Student: The target is a bacterial PadR family transcriptional regulator.

Target sequence: MAAPNVYDSACSARLALELIASKWAMLILPALSAGPMRNSALLRKIGGISQKMLTQTLKDLERNGLVIRRDMQTVPPHVEYSLSKLGASLSEALITLDLWAERYSDDLDAARGRFDAGLRP

Starting minibinder sequence: SDDDETAEEIFEKIRAKLLAIARNGTFMTEEDALDLLKELTEWLKKEKEEMEANGEDSAEDMEKILEEFLELLELFLFALAENARKKAKN

Modelled complex:
Amino acid sequence: MAAPNVYDSACSARLALELIASKWAMLILPALSAGPMRNSALLRKIGGISQKMLTQTLKDLERNGLVIRRDMQTVPPHVEYSLSKLGASLSEALITLDLWAERYSDDLDAARGRFDAGLRP
Amino acid sequence: SDDDETAEEIFEKIRAKLLAIARNGTFMTEEDALDLLKELTEWLKKEKEEMEANGEDSAEDMEKILEEFLELLELFLFALAENARKKAKN
């Protein structure tokens, strides 16, 4: 069985999560569940996000207490991001939902296609 | 307190807490935020149990759950952002 790939922008489980203003936060937090990551590693893992958007979202997540930024204070700069206790708790809920929603990925894709094609009453 | 709670009751409890925080301008402590996220996970588990027990296994059923989750998440993130704004102002 293939593992769900919520980082694929075509994944239908991702569709519903992309409907909120904080959609990039919803991808970044689960990505950090496996451990600290550099900005560049997150950029590669999260398809469709720009460098500018990733940087801004990480700043917002840090300000909100969900992500911890560690600056190693080297030259060249080395910065890593990890989950706070709060971020880890939120990531657990996100992963739980993503795994459950993946059961319906084909059907969610069909519903999205009907909506995008203007098949509304 | 949590005996026989339906998924709907858990959802409304979380929503009411978040709306009260927004309405009253109450600072959401880390302990409060962790408790709310625990309830959010419990809500998801309860929704899954009820969906399976009722034989509800359609994409439309999942879409409703996703919409409800996104509503709660948006309210939660708004509360966190307001906490950060208040701290920066002081």
């Amino acid at each position: 069985m293939a593992a769900p790939n919520v980082y694929d922008s075509a994944c239908s489980a991702r569709l519903a999560l992309e409907l909120i203003a904080s959609k990039w936060a919803m991808l970044i937090l689960p990505a950090l569940s496996a451990g600290p990551m550099r900005n560049s590693a997150l950029l590669r893992k999260i398809g469709g996000i720009s460098q500018k958007m990733l940087t801004q979202t990480l700043k917002d997540l840090e300000r909100n207490g969900l992500v911890i930024r560690r600056d190693m204070q080297t030259v060249p700069p080395h910065v890593e991001y990890s989950l706070s206790k709060l971020g880890a708790s939120l990531s657990e809920a996100l992963i739980t939902l993503d795994l459950w929603a993946e059961r319906y990925s084909d059907d969610l894709d069909a519903a999205r296609g009907r909506f995008d094609a203007g098949l509304r009453p | 307190s949590d005996d026989d709670e339906t998924a709907e009751e858990i959802f409304e409890k979380i929503r009411a807490k978040l709306l009260a925080i927004a309405r009253n301008g109450t600072f959401m402590t880390e302990e409060d935020a962790l408790d709310l996220l625990k309830e959010l996970t419990e809500w998801l588990k309860k929704e899954k149990e009820e969906m399976e027990a009722n034989g509800e296994d359609s994409a439309e059923d999942m879409e409703k759950i996703l919409e409800e989750f996104l509503e709660l998440l948006e309210l939660f993130l708004f509360a966190l952002a307001e906490n950060a704004r208040k701290k920066a102002k002081n």

All the structures and binding effects we discuss are computed predictions, not measurements.

What happens with binder edits Glu47 to Trp, Met51 to Tyr, Asp57 to Trp and Ala59 to Phe?

Tutor: Predicted affinity falls sharply. In the binder's loop, Trp57 leans on target Trp100 but gives up the aspartate's hydrogen bond to target Tyr104. On helix 2, Trp47 still meets Trp100, while Tyr51 leaves both target rings. Phe59 gains packing, but the binder shifts, suggesting that this much bulk fits poorly. The starting design remains the parent sequence.

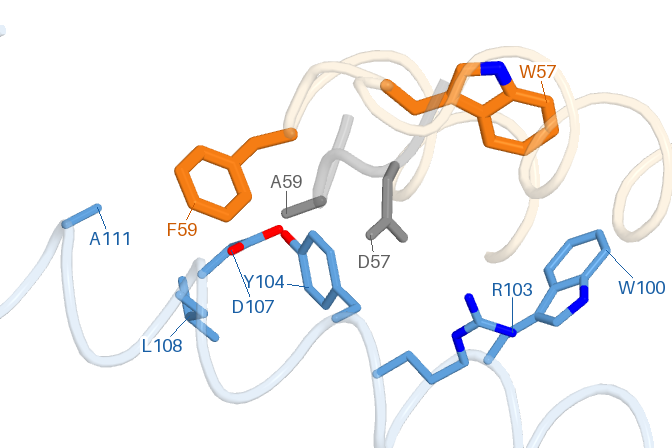
Ala59 to Phe and Asp57 to Trp near target Trp100 and Tyr104, with old side chains gray, new ones orange and target residues blue. Throughout, dashed lines are the polar contacts of just the one model drawn; some don't hold up in repeat predictions, and the text doesn't count them.

Student: What about Leu73 to Tyr and Phe78 to Ala?

Tutor: Predicted affinity rises, and both edits enter the parent sequence. On helix 3, Tyr73 keeps the leucine's packing against target Met26 and Leu90 and adds a hydrogen bond to the Met26 backbone. Tyrosine may suit a greasy patch with a polar edge. Binder Thr41 also gains contact with target Glu92. Position 78 has no lasting contact before or after, though the two edits' effects cannot be separated.

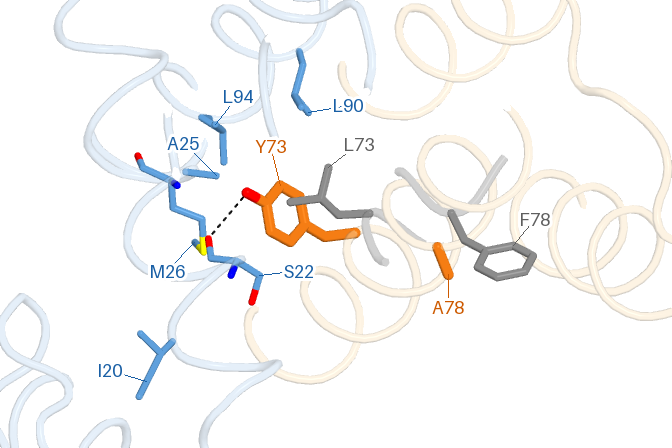
Leu73 to Tyr and Phe78 to Ala, with target Met26 and Leu90.

Student: And Leu40 to Gly, Glu52 to Asp, Leu66 to Phe and Leu77 to Ile?

Tutor: This design is predicted to be very harmful to binding. Gly40 has no side chain to cover target Ala93, and the shorter Asp52 loses the salt bridge to target Arg103. Phe66 adds target Met26 to its contacts, while position 77 stays marginal. Lost reach along helix 2 may outweigh that gain.

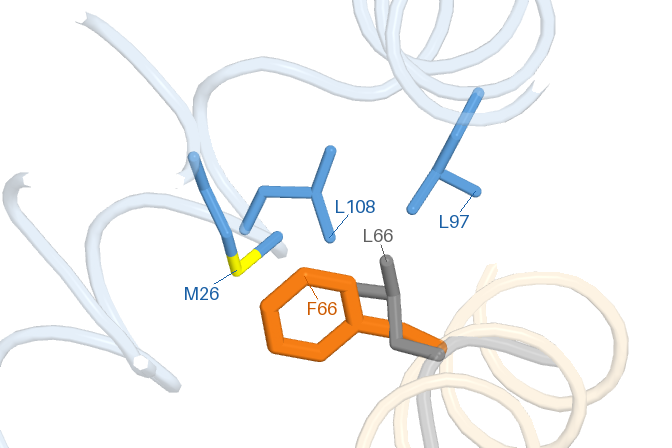
Binder Leu66 to Phe beside target Met26 and Leu97.

Student: How do Leu66 to Gln, Leu70 to Thr, Ala81 to Met and Arg85 to Gly fare?

Tutor: Predicted affinity is much lower. Gln66 gains a hydrogen bond to target Arg112 and Met81 reaches target Glu18, but Thr70 only grazes target Met26, and Gly85 loses a faint contact. Making two interface leucines polar plausibly costs more than the new contacts return.

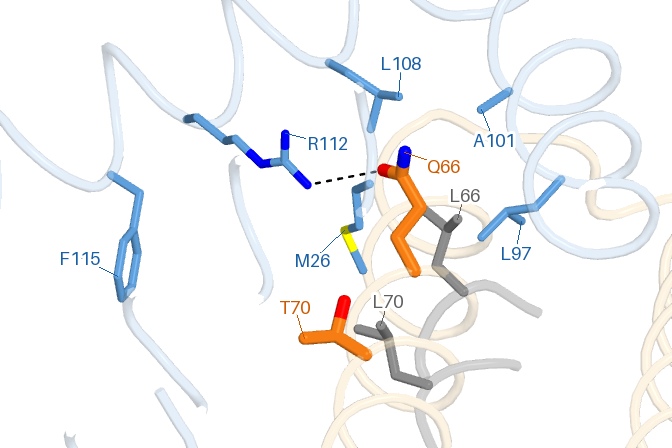
Binder Leu66 to Gln and Leu70 to Thr, with target Met26, Leu97 and Arg112.

Student: What do Leu34 to Glu and Lys48 to Ile do?

Tutor: They lower predicted affinity. Locally, both look reasonable: Glu34 adds a salt bridge to target Lys85, and Ile48 stays on target Trp100 while removing a positive charge near target Arg103. The cost may lie elsewhere, since binder Leu44 and Glu47 lose packing and Asp57 loses its hydrogen bond.

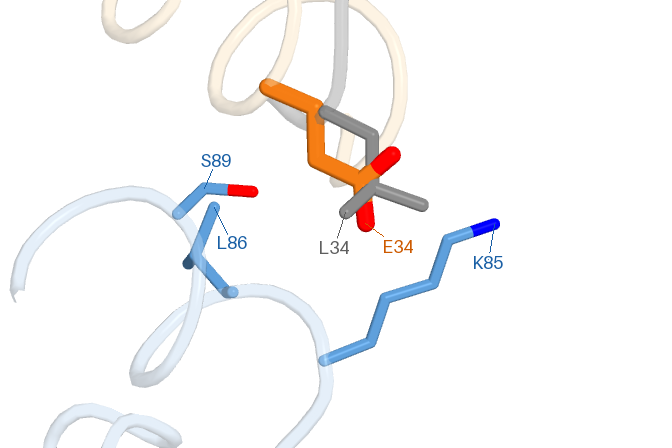
Leu34 to Glu beside target Lys85 and Leu86.

Student: Suppose the edits are Ala33 to Ile, Leu37 to Arg, Met62 to Arg and Tyr73 to His.

Tutor: Predicted affinity drops steeply. The binder cannot be placed reliably, so its new contacts are unknown. In the parent sequence, Leu37 lies against target Leu86 and Leu90, and Met62 against target Trp100 and Tyr104. Charged arginines probably suit those nonpolar surfaces badly.

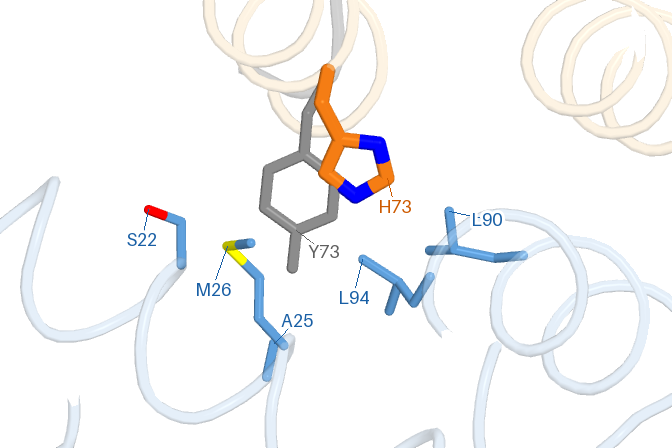
Tyr73 to His near target Met26 and Leu90, overlaid on the parent sequence's pose.

Student: How about Tyr73 to Val with Ala81 to Phe?

Tutor: The pair is predicted to be very harmful. Val73 touches target Ile20 and Leu90 but loses both the packing and the hydrogen bond at target Met26, perhaps because it is too short. Phe81 only brushes target Asn64, as alanine does, and binder Glu52 loses its salt bridge.

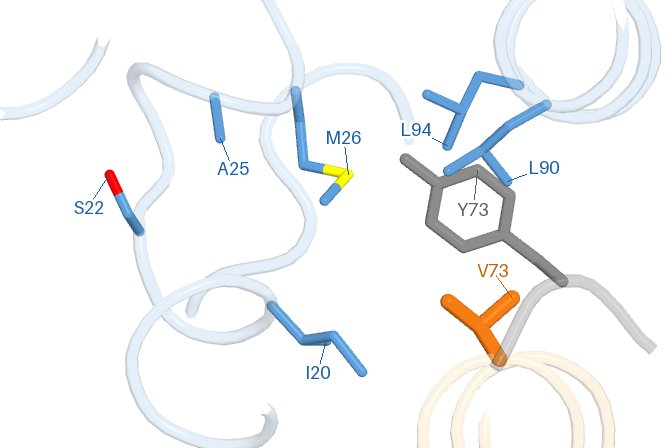
Tyr73 to Val among target Ile20, Met26 and Leu90.

Student: What follows from Leu34 to Tyr and Asp57 to Ser?

Tutor: A large fall in predicted affinity. Tyr34 trades target Leu86 for Ser89, giving up a hydrophobic partner. Ser57 preserves the hydrogen bond to target Tyr104 but, being neutral, cannot keep the aspartate's salt bridge to target Arg103. Either loss could matter.

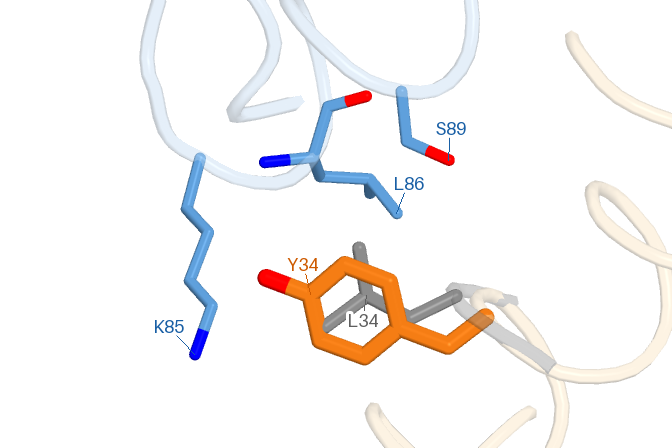
Leu34 to Tyr with target Lys85, Leu86 and Ser89.

Student: And Asp57 to Gly with Tyr73 to Met?

Tutor: Predicted affinity is lower. Gly57 loses the polar links to target Arg103 and Tyr104. Met73 still meets target Leu90, but neither it nor binder Leu70 now rests on target Met26. The design seems to loosen two separate parts of the interface.

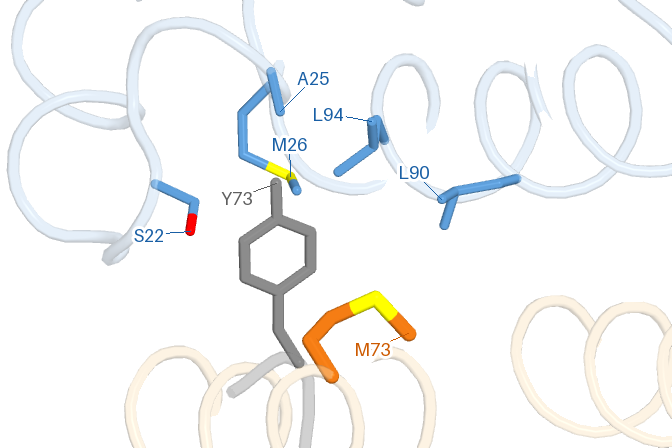
Tyr73 to Met near target Met26 and Leu90.

Student: What of Leu37 to Gly, Tyr73 to Leu, Glu74 to Thr and Leu80 to Asp?

Tutor: Together they are predicted to be severely harmful, and no dependable bound arrangement emerges. In the parent sequence, Leu37 and Leu80 both contact target Leu86. Removing one side chain and charging the other could undo that hydrophobic cluster, though the other edits may contribute.

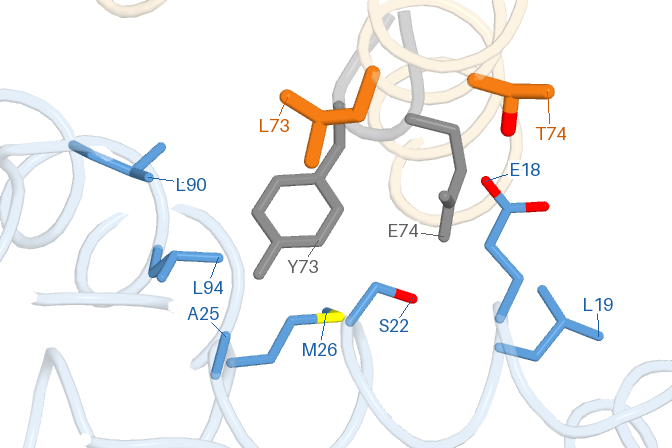
Tyr73 to Leu and Glu74 to Thr near target Leu19 and Met26, overlaid on the parent sequence's pose.

Student: How does a design with Glu30 to Asp, Met51 to Phe, Leu70 to Ile and Glu74 to Ile compare?

Tutor: Its predicted affinity is far lower. Phe51 adds target Tyr104 and Ile74 settles against target Leu19, but Ile70 loses target Met26, Asp30 loses a glancing contact, and binder Met62 leaves target Ala101. Isoleucine's branching may fit poorly at 70, although these contacts hardly explain so large a fall.

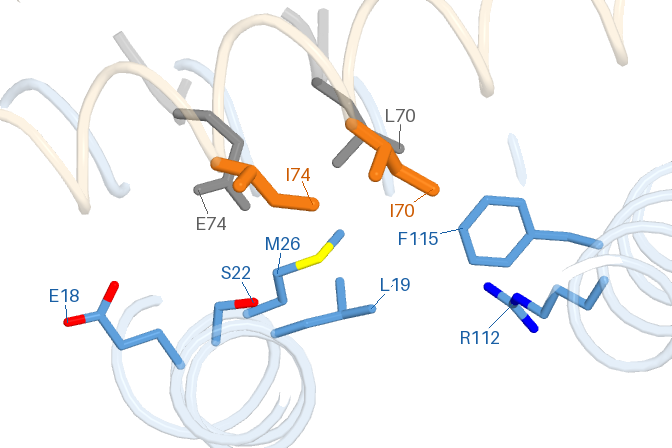
Leu70 to Ile and Glu74 to Ile, with target Leu19 and Met26.

Student: What happens with Ile65 to Phe and Ala84 to Asp?

Tutor: Predicted affinity falls a long way. Phe65 keeps target Trp100 and adds Leu97. Asp84, however, forms no salt bridge with target Arg63 and loses most of the alanine's contact there. Binder Thr41, Asp57 and Leu70 also lose interactions, hinting at a wider disturbance.

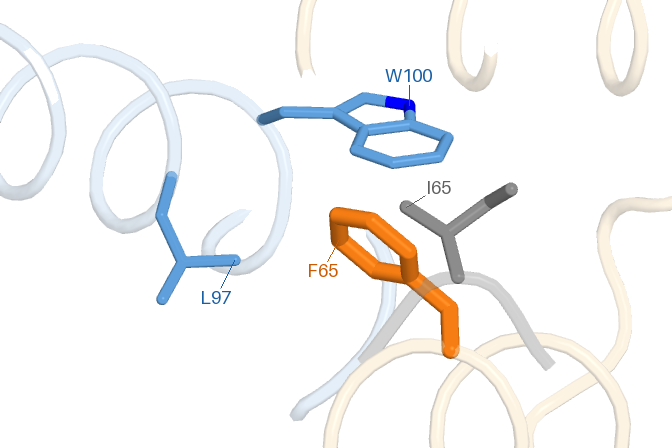
Ile65 to Phe beside target Leu97 and Trp100.

Student: And Lys48 to Ile, Asp61 to Ser, Ile65 to Phe and Leu77 to Met?

Tutor: This combination is predicted to be helpful, and all four join the parent sequence. Ile48 stays against target Trp100 without the lysine's like charge near target Arg103. Phe65 spans target Leu97 and Trp100, and Met77 packs against target Leu66, which the leucine only skims. Position 61 stays off the interface, while binder Leu44, Glu47 and Met51 shed some packing.

Better hydrophobic fit and less repulsion may explain the gain. Yet Ile48 and Phe65 each appear in an earlier design with lower predicted affinity, so the accompanying edits matter and none earns sole credit.

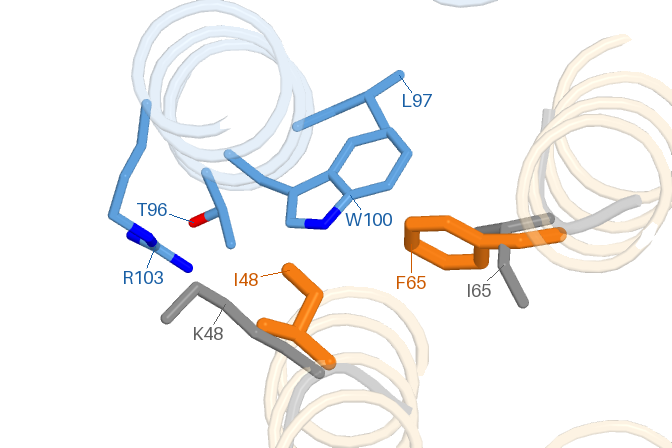
Lys48 to Ile and Ile65 to Phe near target Leu97, Trp100 and Arg103, with the old binder overlaid on the new pose.

Student: What about Leu37 to Ile, Asp57 to Trp, Leu66 to His and Leu70 to Glu?

Tutor: Predicted affinity falls. Ile37 keeps the same partners and Trp57 adds target Trp100. His66 leaves target Leu97 and Trp100 for hydrogen bonds to the target backbone at Leu19 and Ile20, while Glu70 swaps packing on Leu19 for a salt bridge to target Lys23. Polar groups must shed water to make such bonds, so they may not repay the lost packing.

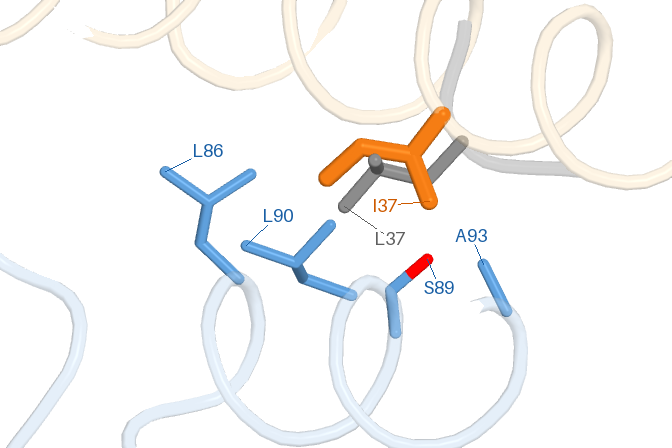
Leu37 to Ile with target Leu86, Ser89, Leu90 and Ala93.

Student: How do Phe76 to Trp and Arg85 to Glu turn out?

Tutor: They are predicted to be very harmful, with no trustworthy placement of the binder. The original residues only lightly touch target Leu86 and Arg63, respectively, so the contacts do not explain the result.

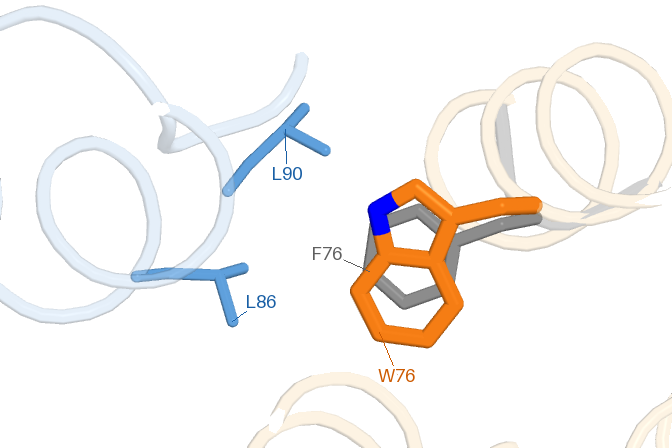
Phe76 to Trp near target Leu86 and Leu90, overlaid on the parent sequence's pose.

Student: What if Leu37 to Ile comes with Glu74 to Lys?

Tutor: Predicted affinity is lower. Ile37 again retains its partners, but reversing the charge at 74 replaces a salt bridge to target Lys23 with simple packing against target Glu18. Both designs containing Ile37 also lose contacts from binder Leu40 and Thr41, so side-chain shape may matter alongside charge.

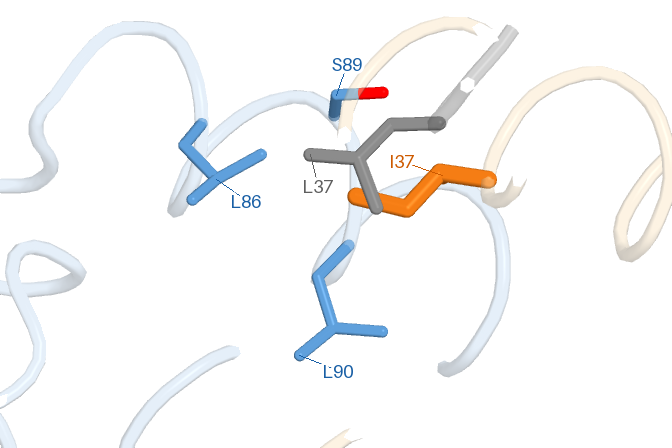
Leu37 to Ile beside target Leu86, Ser89 and Leu90.

Student: And Ser58 to Gln, Leu66 to Trp, Leu80 to Gln and Ala84 to Trp?

Tutor: Predicted affinity falls heavily. Gln80 hydrogen-bonds to the backbone of target Asn64 but abandons target Leu66 and Leu86. Binder Trp66 exchanges target Trp100 for Met26, Trp84 adds contact with Asn64, and position 58 stays clear of the target. This may be another poor trade of hydrophobic packing for a polar bond.

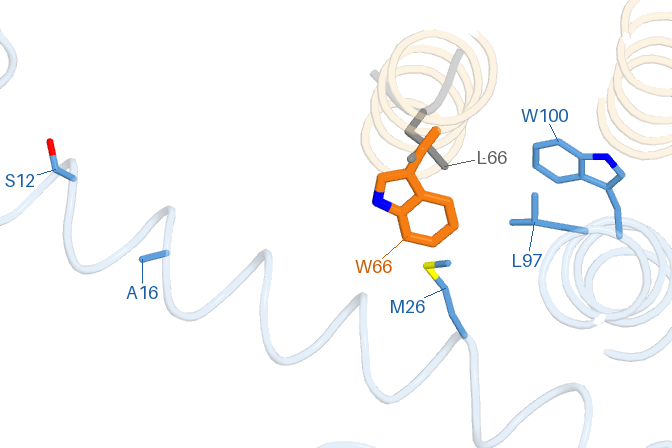
Binder Leu66 to Trp among target Met26, Leu97 and Trp100.

Student: What do Leu44 to Gln and Phe69 to Trp give?

Tutor: A design with lower predicted affinity. Gln44 replaces packing on target Ala93 with a hydrogen bond to its backbone. Trp69 meets the same target residues as phenylalanine: Met26, Leu94 and Leu97. Binder Leu40, Thr41 and Asp57 lose contacts, suggesting that the added polarity or bulk unsettles the fit.

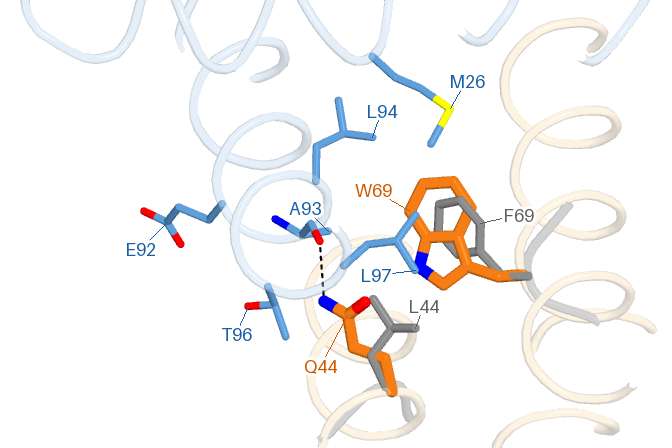
Phe69 to Trp and Leu44 to Gln near target Met26, Ala93 and Leu97, with the old binder overlaid on the new pose.

Student: How about Leu37 to His, Ile48 to Leu, Phe76 to Tyr and Arg85 to Tyr?

Tutor: The set is predicted to be strongly harmful. His37 keeps the leucine's partners and adds hydrogen bonds to target Ser89 and the Leu90 backbone. Leu48 stays on target Trp100, while Tyr76 and Tyr85 make little or no contact. Binder Tyr73 moves from target Leu90 to Leu94, and binder Thr41 and Asp57 lose packing. A polar ring among leucines may be costly, though it is not tested alone.

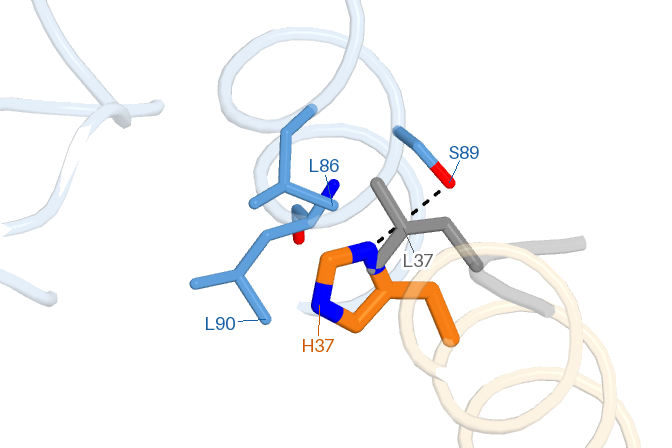
Leu37 to His with target Leu86, Ser89 and Leu90.

Student: Which design is best overall?

Tutor: The highest predicted affinity belongs to the one carrying Lys48 to Ile, Asp61 to Ser, Ile65 to Phe, Leu73 to Tyr, Leu77 to Met and Phe78 to Ala. Its interface is modelled with confidence.

Final sequence: SDDDETAEEIFEKIRAKLLAIARNGTFMTEEDALDLLKELTEWLKKEIEEMEANGEDSAESMEKFLEEFLELYELFMAALAENARKKAKN

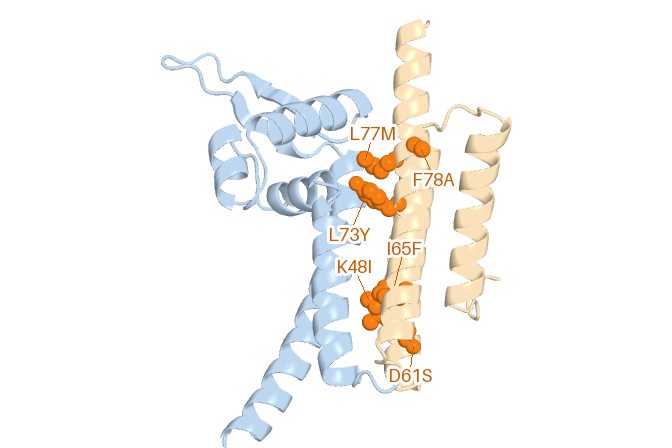
The whole final complex, with the target pale blue, the binder pale orange and side chains that differ from the start as orange spheres.

Student: So what does this target want from a binder?

Tutor: The predictions favor a broad hydrophobic face across two helices. On binder helix 2, Leu34 and Leu37 cover target Leu86, Leu40 and Leu44 cover target Ala93, and an uncharged Ile48 meets target Trp100. On helix 3, Met62, Phe65, Leu66 and Phe69 gather around target Leu97 and Trp100, while Met77 and Leu80 cover target Leu66 and a small Ala84 sits against target Arg63.

At binder position 73, they favor tyrosine against target Met26 and Leu90, although its earlier hydrogen bond is not evident in the final model. At the edges, they favor acidic binder residues: Glu52 by target Arg103, Glu74 by target Lys23 and Asp57 by target Tyr104.

They disfavor designs that put glycine or polar side chains in place of the interface leucines, remove those salt bridges, or crowd the loop region with aromatics. Because the edits come in groups, each preference is an inference, but a new hydrogen bond or salt bridge repeatedly fails to raise predicted affinity when hydrophobic packing is lost with it.